Student: The target is 50S ribosomal protein L17 from the Parcubacteria group: MKRGNIPKFGRTMDRRSAMHKALATALIEHGRIKTTEAKGKALVKFMSKLTRQAKKETISSKRELAKILGDKAIKQLATIMPKLSLKGGCVRLIRLGQRKSDAASMVFVELIENSVK

The starting design is a 66-residue minibinder: DRLELVISDLRRLLRIFREAAEQGNYEKAAIAFRRFITVYRANGPSPETRKIADEFSEAISKAMDQ

Co-folded model of the target and the binder:
Amino acid sequence: MKRGNIPKFGRTMDRRSAMHKALATALIEHGRIKTTEAKGKALVKFMSKLTRQAKKETISSKRELAKILGDKAIKQLATIMPKLSLKGGCVRLIRLGQRKSDAASMVFVELIENSVK
Amino acid sequence: DRLELVISDLRRLLRIFREAAEQGNYEKAAIAFRRFITVYRANGPSPETRKIADEFSEAISKAMDQ
């Protein structure tokens, strides 16, 4: 009897979007994540967009960030922005090789921090 | 030992996440993820807790394929 129990991630797009947000949040909060190379490459592009929006500091850019991230993740992103590399991108991929179970190419996605004087 | 308590709590939350995601209960899975972040940040990273965080992020990645 599951009347009224509608999955939050029932559609493929909703599920993928929600999990993509979770991966970005984990990267922001943990500093690195482990995922497939394909998802890692997508996250690199996604983080580029997020940091560009955060750098603008406009009402429009803040509204875009709020559509994508939760309040805690936005606060953490703002905290780490001064530490992040602005040249050559803010994240890097560290290739881990193929997972034996399905041969998926695995990577760490890691934030790149500037040296702090 | 506080570290052992933190590790136990983080592993329990990862287990809840995996079970909920497998059952298609992504609302419960999201709650477990948010709780995991809270506990992890409150206690600072250690080699042991970082390993669990890596496992959690891999679990999120796997859930995207389901």
């Amino acid at each position: 009897m599951k009347r009224g129990n509608i999955p939050k991630f029932g559609r493929t797009m909703d599920r993928r979007s929600a999990m993509h947000k979770a991966l970005a949040t984990a990267l922001i909060e943990h500093g690195r994540i482990k995922t497939t190379e394909a998802k890692g490459k997508a996250l690199v592009k996604f983080m580029s967009k997020l940091t560009r929006q955060a750098k603008k500091e406009t009402i429009s850019s803040k509204r875009e960030l709020a559509k994508i991230l939760g309040d805690k993740a936005i606060k953490q992103l703002a905290t780490i922005m001064p530490k992040l590399s602005l040249k050559g991108g803010c994240v890097r991929l560290i290739r881990l090789g193929q997972r034996k179970s399905d041969a998926a190419s695995m990577v760490f996605v890691e934030l790149i921090e500037n040296s702090v004087k | 030992d506080r570290l052992e308590l933190v590790i136990s709590d983080l592993r329990r939350l990862l287990r809840i996440f995996r079970e909920a995601a497998e059952q298609g209960n992504y609302e419960k899975a999201a709650i477990a993820f948010r709780r995991f972040i809270t506990v992890y940040r409150a206690n600072g990273p250690s080699p042991e807790t970082r390993k669990i965080a890596d496992e959690f992020s891999e679990a999120i990645s796997k859930a995207m394929d389901q």

Where do they meet?

Tutor: The binder's second and third helices lie against a target helix carrying Met19, Ala22, Leu23, Glu29 and His30. The third also runs along the target strand from Arg32 to Thr35, ending near the target's basic Arg15 and Lys39. All the structures and outcomes here are computed, not measured.

Student: I'll call the best design so far the parent. Round 1 makes Arg50Gln and Gln66Lys. Binder Arg50 grazes target Arg32, and the terminal Gln66 hydrogen-bonds through its backbone to target Arg15. Is the variant predicted to be at least as good as the parent?

Tutor: No, it falls far short, with no reliable placement on the target. A lysine near Arg15 might be repelled, but either edit could be responsible.

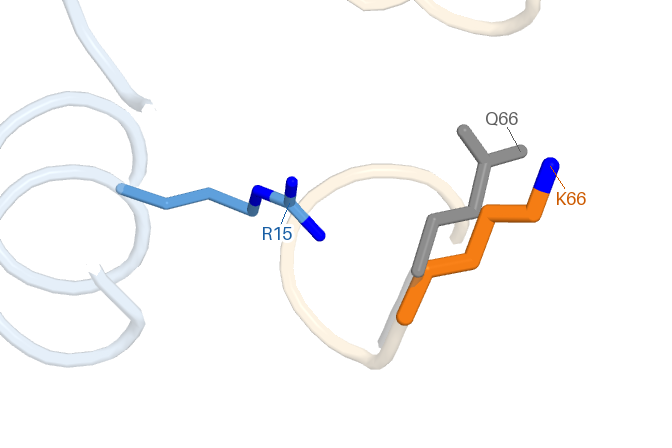
Gln66Lys overlaid on the parent's pose near target Arg15, with the old side chain gray, the new one orange and target residues blue. In every panel, a dashed line is a polar contact in that particular model; the text counts only contacts that most of the models share.

Student: Round 2 makes Phe36Leu and Ser61Asn. Binder Phe36 rests against target His30, and Ser61 hydrogen-bonds to target Thr35. Is this likely to harm binding?

Tutor: Yes, the predicted harm is large, and the binder's position becomes uncertain. Leucine may cover His30 less well than a ring, or asparagine may not fit where serine's small hydroxyl does.

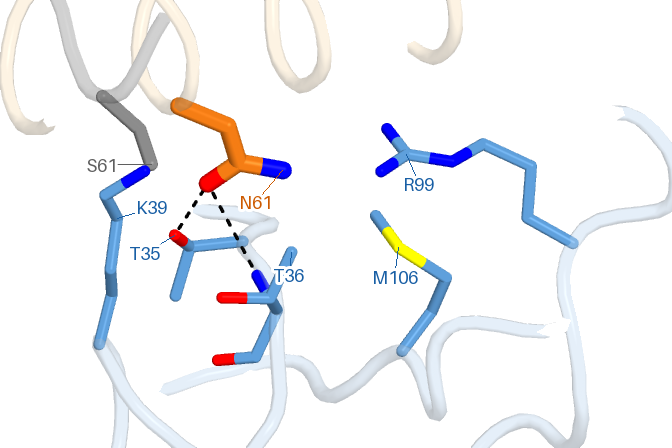
Ser61Asn with target Thr35, Thr36 and Lys39.

Student: Round 3 makes Phe17Tyr and Asp65His. Phe17, in the binder's first helix, has no consistent target contact, while Asp65 forms a salt bridge with target Lys39. Would you expect a stronger or weaker binder?

Tutor: Much weaker in the prediction, with no dependable pose. Losing the negative charge beside Lys39 is a plausible cause, though tyrosine's hydroxyl could also disturb the binder's own packing.

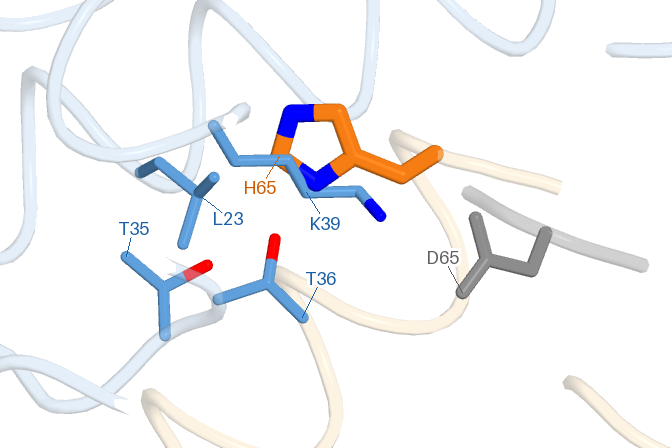
Asp65His overlaid on the parent's pose near target Thr36 and Lys39.

Student: Round 4 makes Ser8Ala, Tyr26Phe and Met64Ala. Of these, only Met64 steadily touches the target, at Met19, Leu23 and Lys39. Does the variant reach the parent's level?

Tutor: No, it is predicted to fall far below, and no clear complex emerges. Alanine presumably gives up methionine's nonpolar contact, but the edits aren't separated.

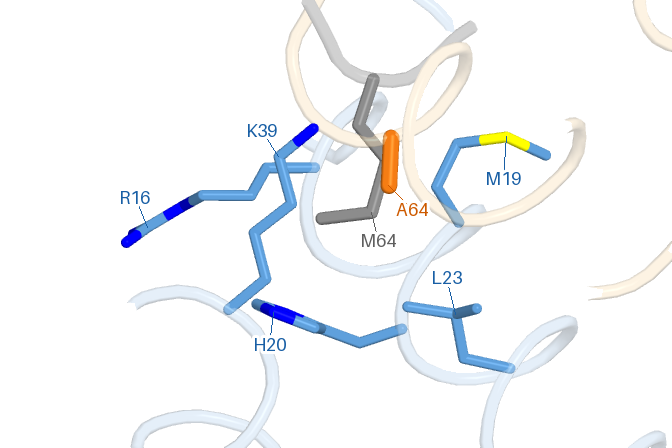
Met64Ala with target Met19, Leu23 and Lys39.

Student: Round 5 is Phe33Ile alone. Phe33, in the binder's second helix, lies over target Ala22, Thr25 and Ala26. Is that likely to hurt?

Tutor: Yes, predicted binding is worse, and the pose is uncertain. Those small target residues probably form a shallow surface that suits a flat ring better than branched isoleucine.

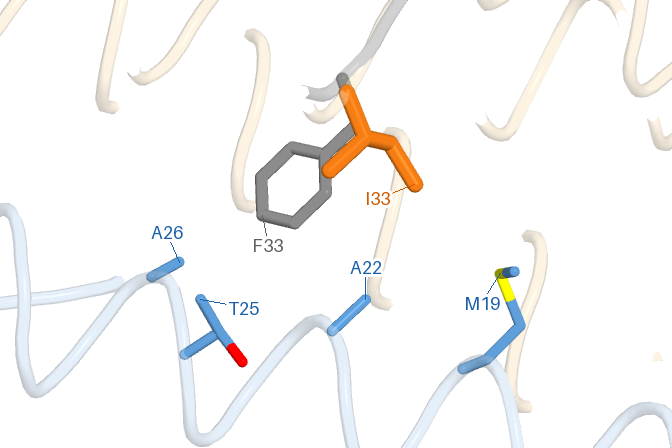
Phe33Ile overlaid on the parent's pose near target Ala22, Thr25 and Ala26.

Student: Round 6 makes Tyr40Leu, Arg41Leu and Glu58Trp. Binder Tyr40 touches target His30, Arg41 pairs with target Glu29, and Glu58 pairs with target Lys34 and Arg99. Stronger or weaker?

Tutor: Weaker, as modelled, with no trustworthy placement. The edits remove complementary charges on both contacting helices and a ring beside His30, and any of these losses could matter.

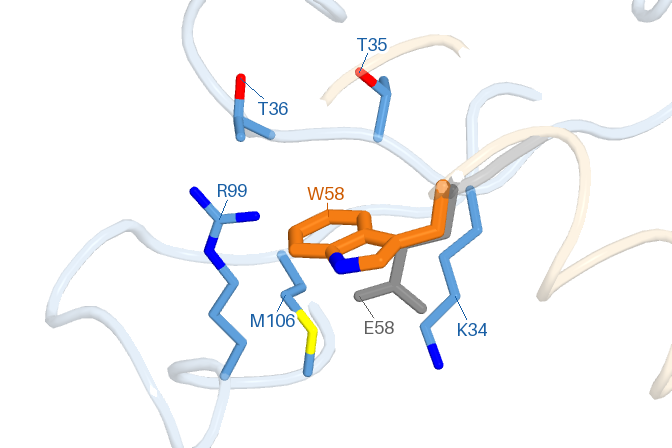
Glu58Trp with target Lys34, Arg99 and Met106.

Student: Round 7 makes Val6Ile and Phe33Leu. Binder Val6 has no regular target partner, and Phe33 covers the patch around target Ala22. Does this keep up with the parent?

Tutor: No, it is predicted to fall short, without a settled pose. Val6Ile may contribute, but the result echoes Phe33Ile and suggests that being nonpolar isn't enough at position 33.

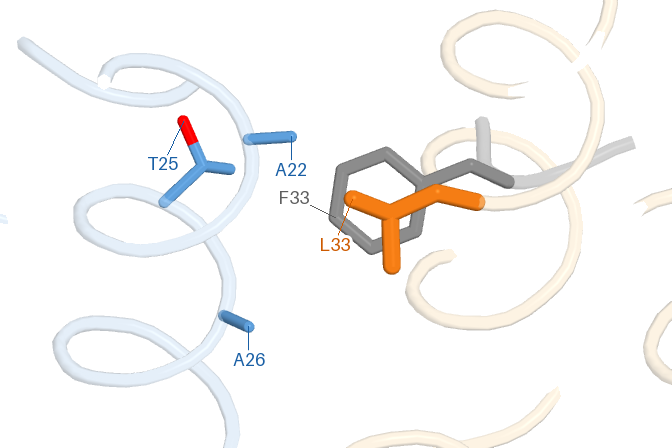
Phe33Leu with target Ala22, Thr25 and Ala26.

Student: Round 8 makes Tyr26Leu and Ser57Gly. Binder Tyr26 makes no lasting target contact, while Ser57 touches target Ile33 and hydrogen-bonds to the backbone of target Lys34. Is harm likely?

Tutor: Yes, a large loss is predicted, and the binder can't be placed reliably. Glycine lacks the hydroxyl and tends to loosen helices, which could explain it, although Tyr26Leu may share the blame.

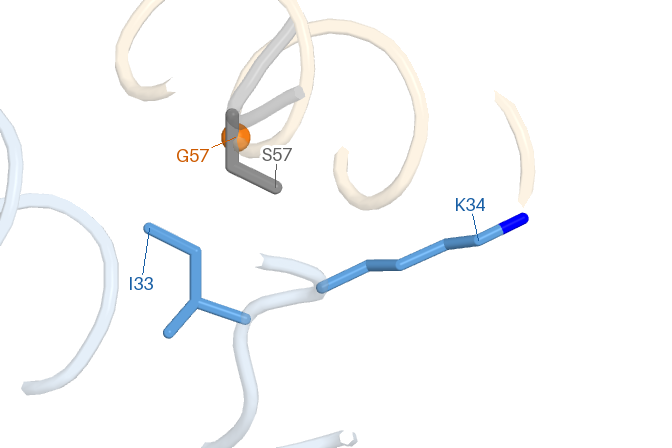
Ser57Gly with target Ile33 and Lys34.

Student: Round 9 is Ala30Leu. Ala30 sits in the binder's second helix without a consistent target contact. Would you call the result stronger or weaker?

Tutor: Much stronger by prediction, and it becomes the parent. Leu30 reaches target Phe9 and Met19. Binder Tyr26 and Ala63 now touch Met19 too, and the backbone of binder Met64 hydrogen-bonds to target Arg16. Leucine probably fills a gap left by alanine, helping both helices close around the nonpolar methionine.

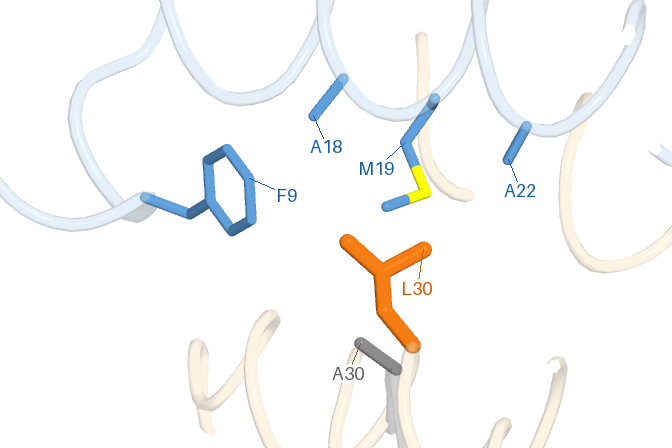
Ala30Leu with target Phe9 and Met19.

Student: Round 10 makes Asp54Glu, Lys62Glu and Met64Ala on the Leu30 parent. Binder Asp54 pairs with target Arg32, Lys62 sits near the like-charged target Arg99, and Met64 touches target Arg16, Met19, His20, Leu23 and Lys39. Does it clear the parent's bar?

Tutor: Yes, it roughly matches in the prediction, though the parent stays. Glu54 touches target Phe108 but loses the salt bridge, Glu62 has no stable partner, and Ala64 still meets Met19. Binder Asp65 also loses its bridge to Arg16. Relieving the repulsion may offset these losses, or Leu30 may make Met64 more dispensable.

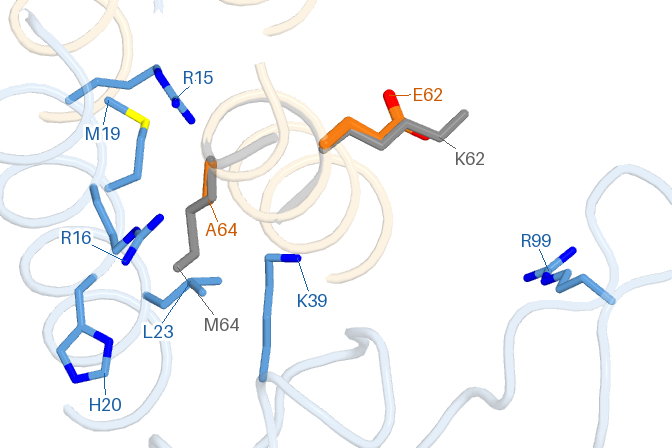
Met64Ala and Lys62Glu with target Arg15, Arg16, Met19 and Arg99.

Student: Round 11 is Phe33His, again at the ring over target Ala22, Thr25 and Ala26. Is it likely to be harmful?

Tutor: No, it is predicted to be neutral, and the parent is kept. His33 touches Ala22 and Ala26. Histidine is more polar but still flat, which supports the idea that shape matters here.

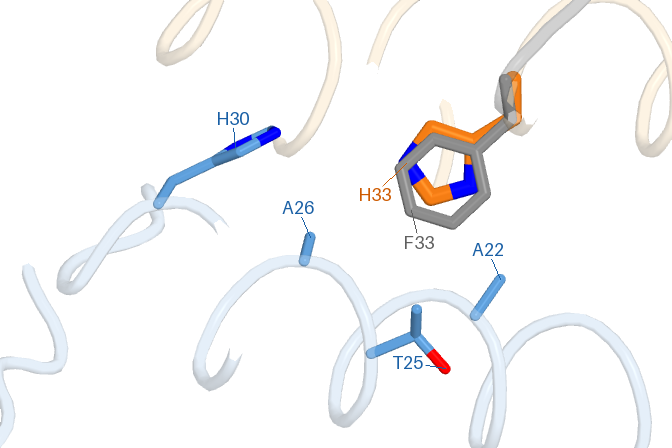
Phe33His with target Ala22, Thr25 and Ala26.

Student: Round 12 is Ser57Met. The serine sits against target Ile33 and bonds to the backbone of target Lys34. Stronger or weaker?

Tutor: Far weaker, as computed, with no convincing pose. Methionine can't replace the hydroxyl's bond and is probably too bulky so near the strand. Together with the glycine variant, this points to a need for something small and polar.

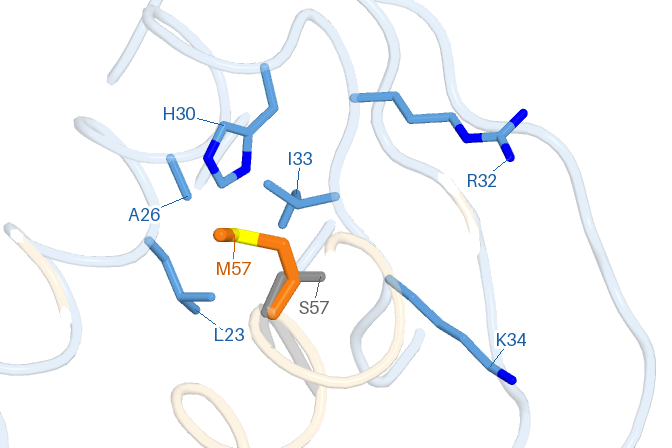
Ser57Met overlaid on the parent's pose near target Ile33 and Lys34.

Student: Round 13 is Glu58Arg. The glutamate forms salt bridges with target Lys34 and Arg99 and touches target Met106. Is the variant at least the parent's equal?

Tutor: No, it is predicted to be far worse, and its placement is unresolved. The likely cause is repulsion from putting a positive charge beside Lys34 and Arg99.

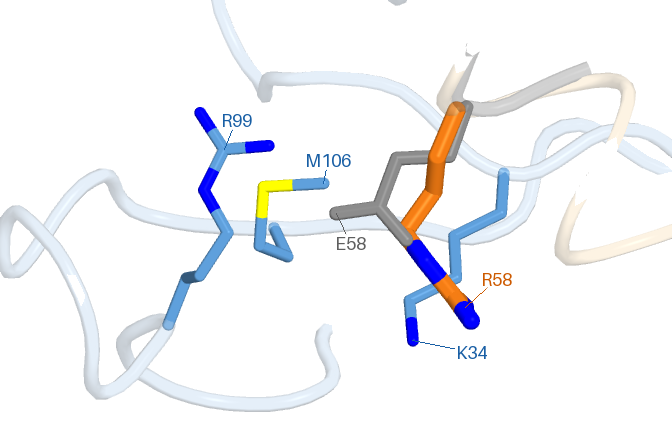
Glu58Arg overlaid on the parent's pose near target Lys34, Arg99 and Met106.

Student: Round 14 makes Ala53Arg and Asp54Glu. Binder Ala53 touches target His30, while Asp54 meets target Arg32 and Phe108. Is binding likely to suffer?

Tutor: Yes, heavily, in the prediction. Glu54 keeps both partners, and Arg53 still touches His30 but brings its positive charge close to Arg32. Binder Phe36 loses His30, and binder Glu58 loses a backbone hydrogen bond to target Lys34. Since Asp54Glu is tolerated in round 10, the arginine is the likelier culprit, though it isn't isolated.

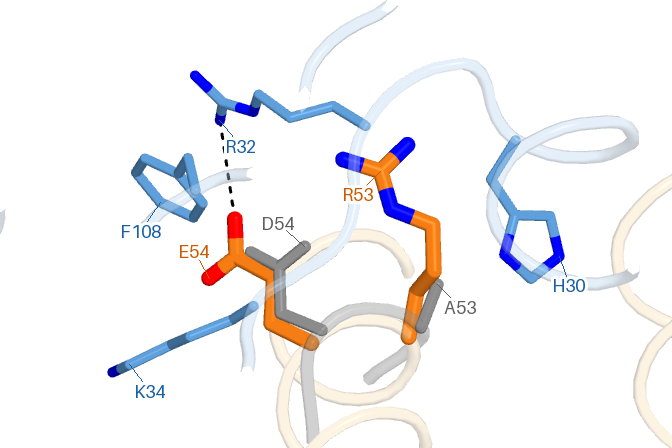
Asp54Glu and Ala53Arg with target His30, Arg32 and Phe108.

Student: Round 15 makes Phe33Tyr, Arg50Val and Asp65Pro. Binder Phe33 covers the target's Ala22 patch, Arg50 lies near target Arg32, and Asp65 pairs with target Arg16 and Lys39. Stronger or weaker?

Tutor: Much weaker is the prediction, with no well-defined complex. Proline removes the charge and may disrupt the helix end, while tyrosine's hydroxyl may crowd the patch. Their effects can't be told apart from that of Arg50Val.

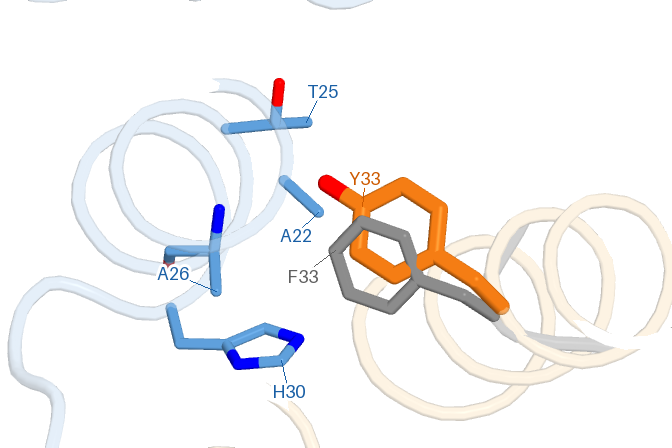
Phe33Tyr overlaid on the parent's pose near target Ala22, Thr25 and Ala26.

Student: Round 16 makes Tyr40Trp and Asp54Ile. Binder Tyr40 leans on target His30, and Asp54 has its salt bridge to target Arg32 and contact with target Phe108. Does this meet the parent's standard?

Tutor: Yes, it is predicted to surpass it, and both edits carry forward. Trp40 stays on His30, and Ile54 lies against target Arg32, Ile33, Lys34 and Phe108. Binder Arg41 shifts its hydrogen bond from target Gln76 to the backbone of target Lys72, and Ser61 gains one to target Lys39, while Glu58 loses its bridge to target Arg99. The phenyl ring and the long carbon stems of Arg32 and Lys34 may welcome a nonpolar partner, but the larger tryptophan could also account for the gain.

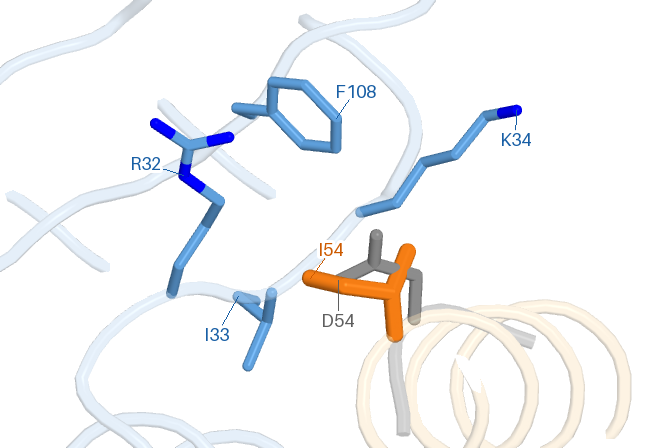
Asp54Ile with target Arg32, Ile33, Lys34 and Phe108.

Student: Round 17 makes Asp1Ser, Tyr26Phe and Phe33His. Binder Asp1 has no regular target contact, Tyr26 touches target Arg15 and Met19, and Phe33 covers target Ala22, Thr25 and Ala26. Likely harmful?

Tutor: No, it is predicted to be beneficial, and this becomes the parent. Ser1 stays free, Phe26 keeps tyrosine's partners, and His33 touches Ala22 and Thr25. Binder Trp40 gains a hydrogen bond to target His30, which may help. The contacts at the edited positions don't themselves explain the gain.

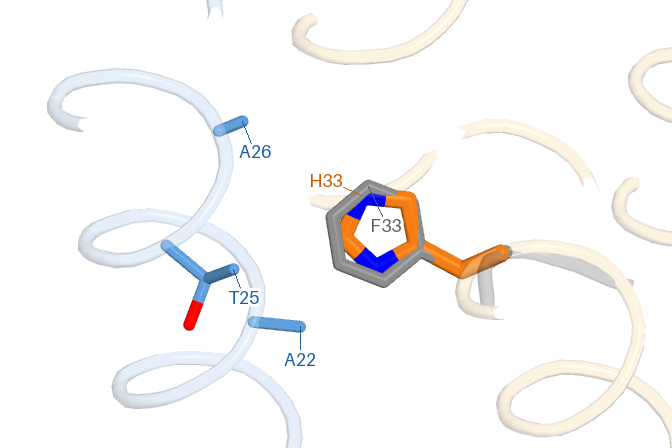
Phe33His with target Ala22, Thr25 and Ala26.

Student: Round 18 is Asp65Glu. The aspartate pairs with target Arg16 and Lys39. Stronger or weaker?

Tutor: Neither; predicted binding is comparable, and the parent stays. Glu65 keeps Lys39 and trades Arg16 for target Arg99, but approaches the negative target Asp102. Binder Ser61 loses its hydrogen bonding to Lys39. The gains and losses from the longer reach seem to cancel.

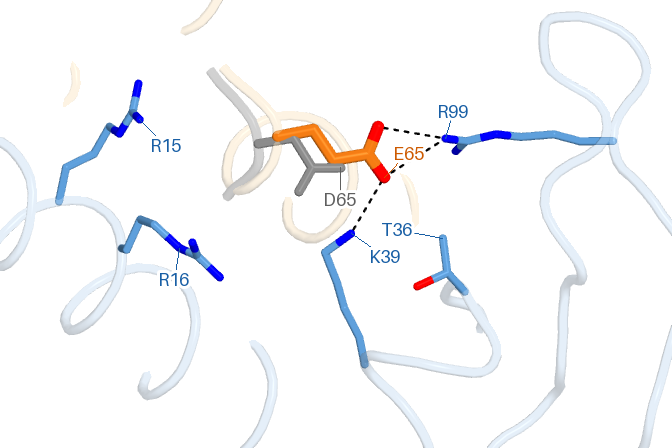
Asp65Glu with target Arg16, Lys39 and Arg99.

Student: Round 19 makes Ile37Leu, Ile54Leu and Glu58Phe. Binder Ile37 touches target Glu29, Ile54 lies along the target strand and Phe108, and Glu58 pairs with target Lys34. Does it clear the bar?

Tutor: Yes, it is predicted to match the parent, without replacing it. Leu37 keeps Glu29, Leu54 keeps all but Lys34, and Phe58 rests on target Lys34 and Met106. Binder Phe36 loses target His30, and Arg41 loses its bond to target Lys72. Nonpolar contact at position 58 may make up for the missing salt bridge.

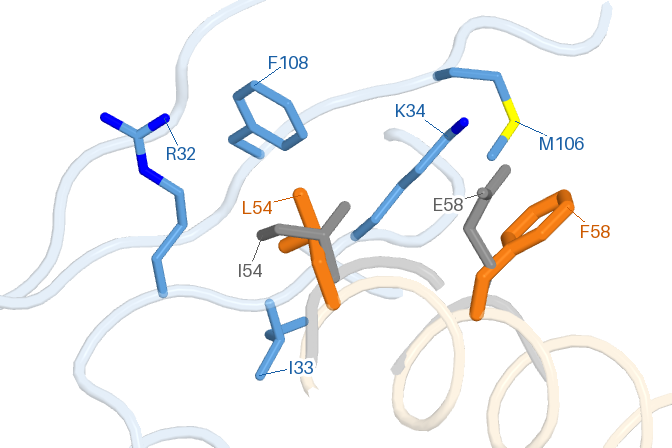
Ile54Leu and Glu58Phe with target Arg32, Lys34, Met106 and Phe108.

Student: Which design is best overall?

Tutor: The one from round 17, carrying Asp1Ser, Tyr26Phe, Ala30Leu, Phe33His, Tyr40Trp and Asp54Ile. It is predicted to be far better than the start, with a confidently modelled interface. Its sequence is: SRLELVISDLRRLLRIFREAAEQGNFEKALIAHRRFITVWRANGPSPETRKIAIEFSEAISKAMDQ

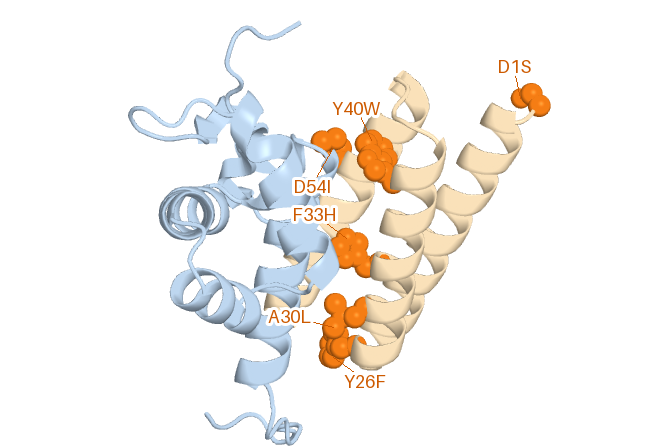
The final complex, with the target pale blue, the binder pale orange and side chains that differ from the start as orange spheres.

Student: So what does this target want from a binder?

Tutor: The predictions favor nonpolar cover for target Met19. Binder Leu30 is the clearest single gain, and Phe17, Phe26, Ile60 and Met64 surround the same residue. Over target Ala22, they favor a flat ring at position 33, phenylalanine or histidine. Farther along, binder Phe36 and Trp40 meet target His30, and Arg41 pairs with target Glu29, though none of these is edited alone.

Along the target strand, they favor serine at 57, probably serine at 61, and isoleucine or leucine at 54, where the evidence comes from combined edits. Position 58 accepts glutamate, or phenylalanine in one combination, and either acidic residue at 65 suits target Lys39.

They argue against aliphatic side chains at 33, against bulk or a missing hydroxyl at 57, and against positive charge facing the target's basic residues, clearly at 58 and probably at 53.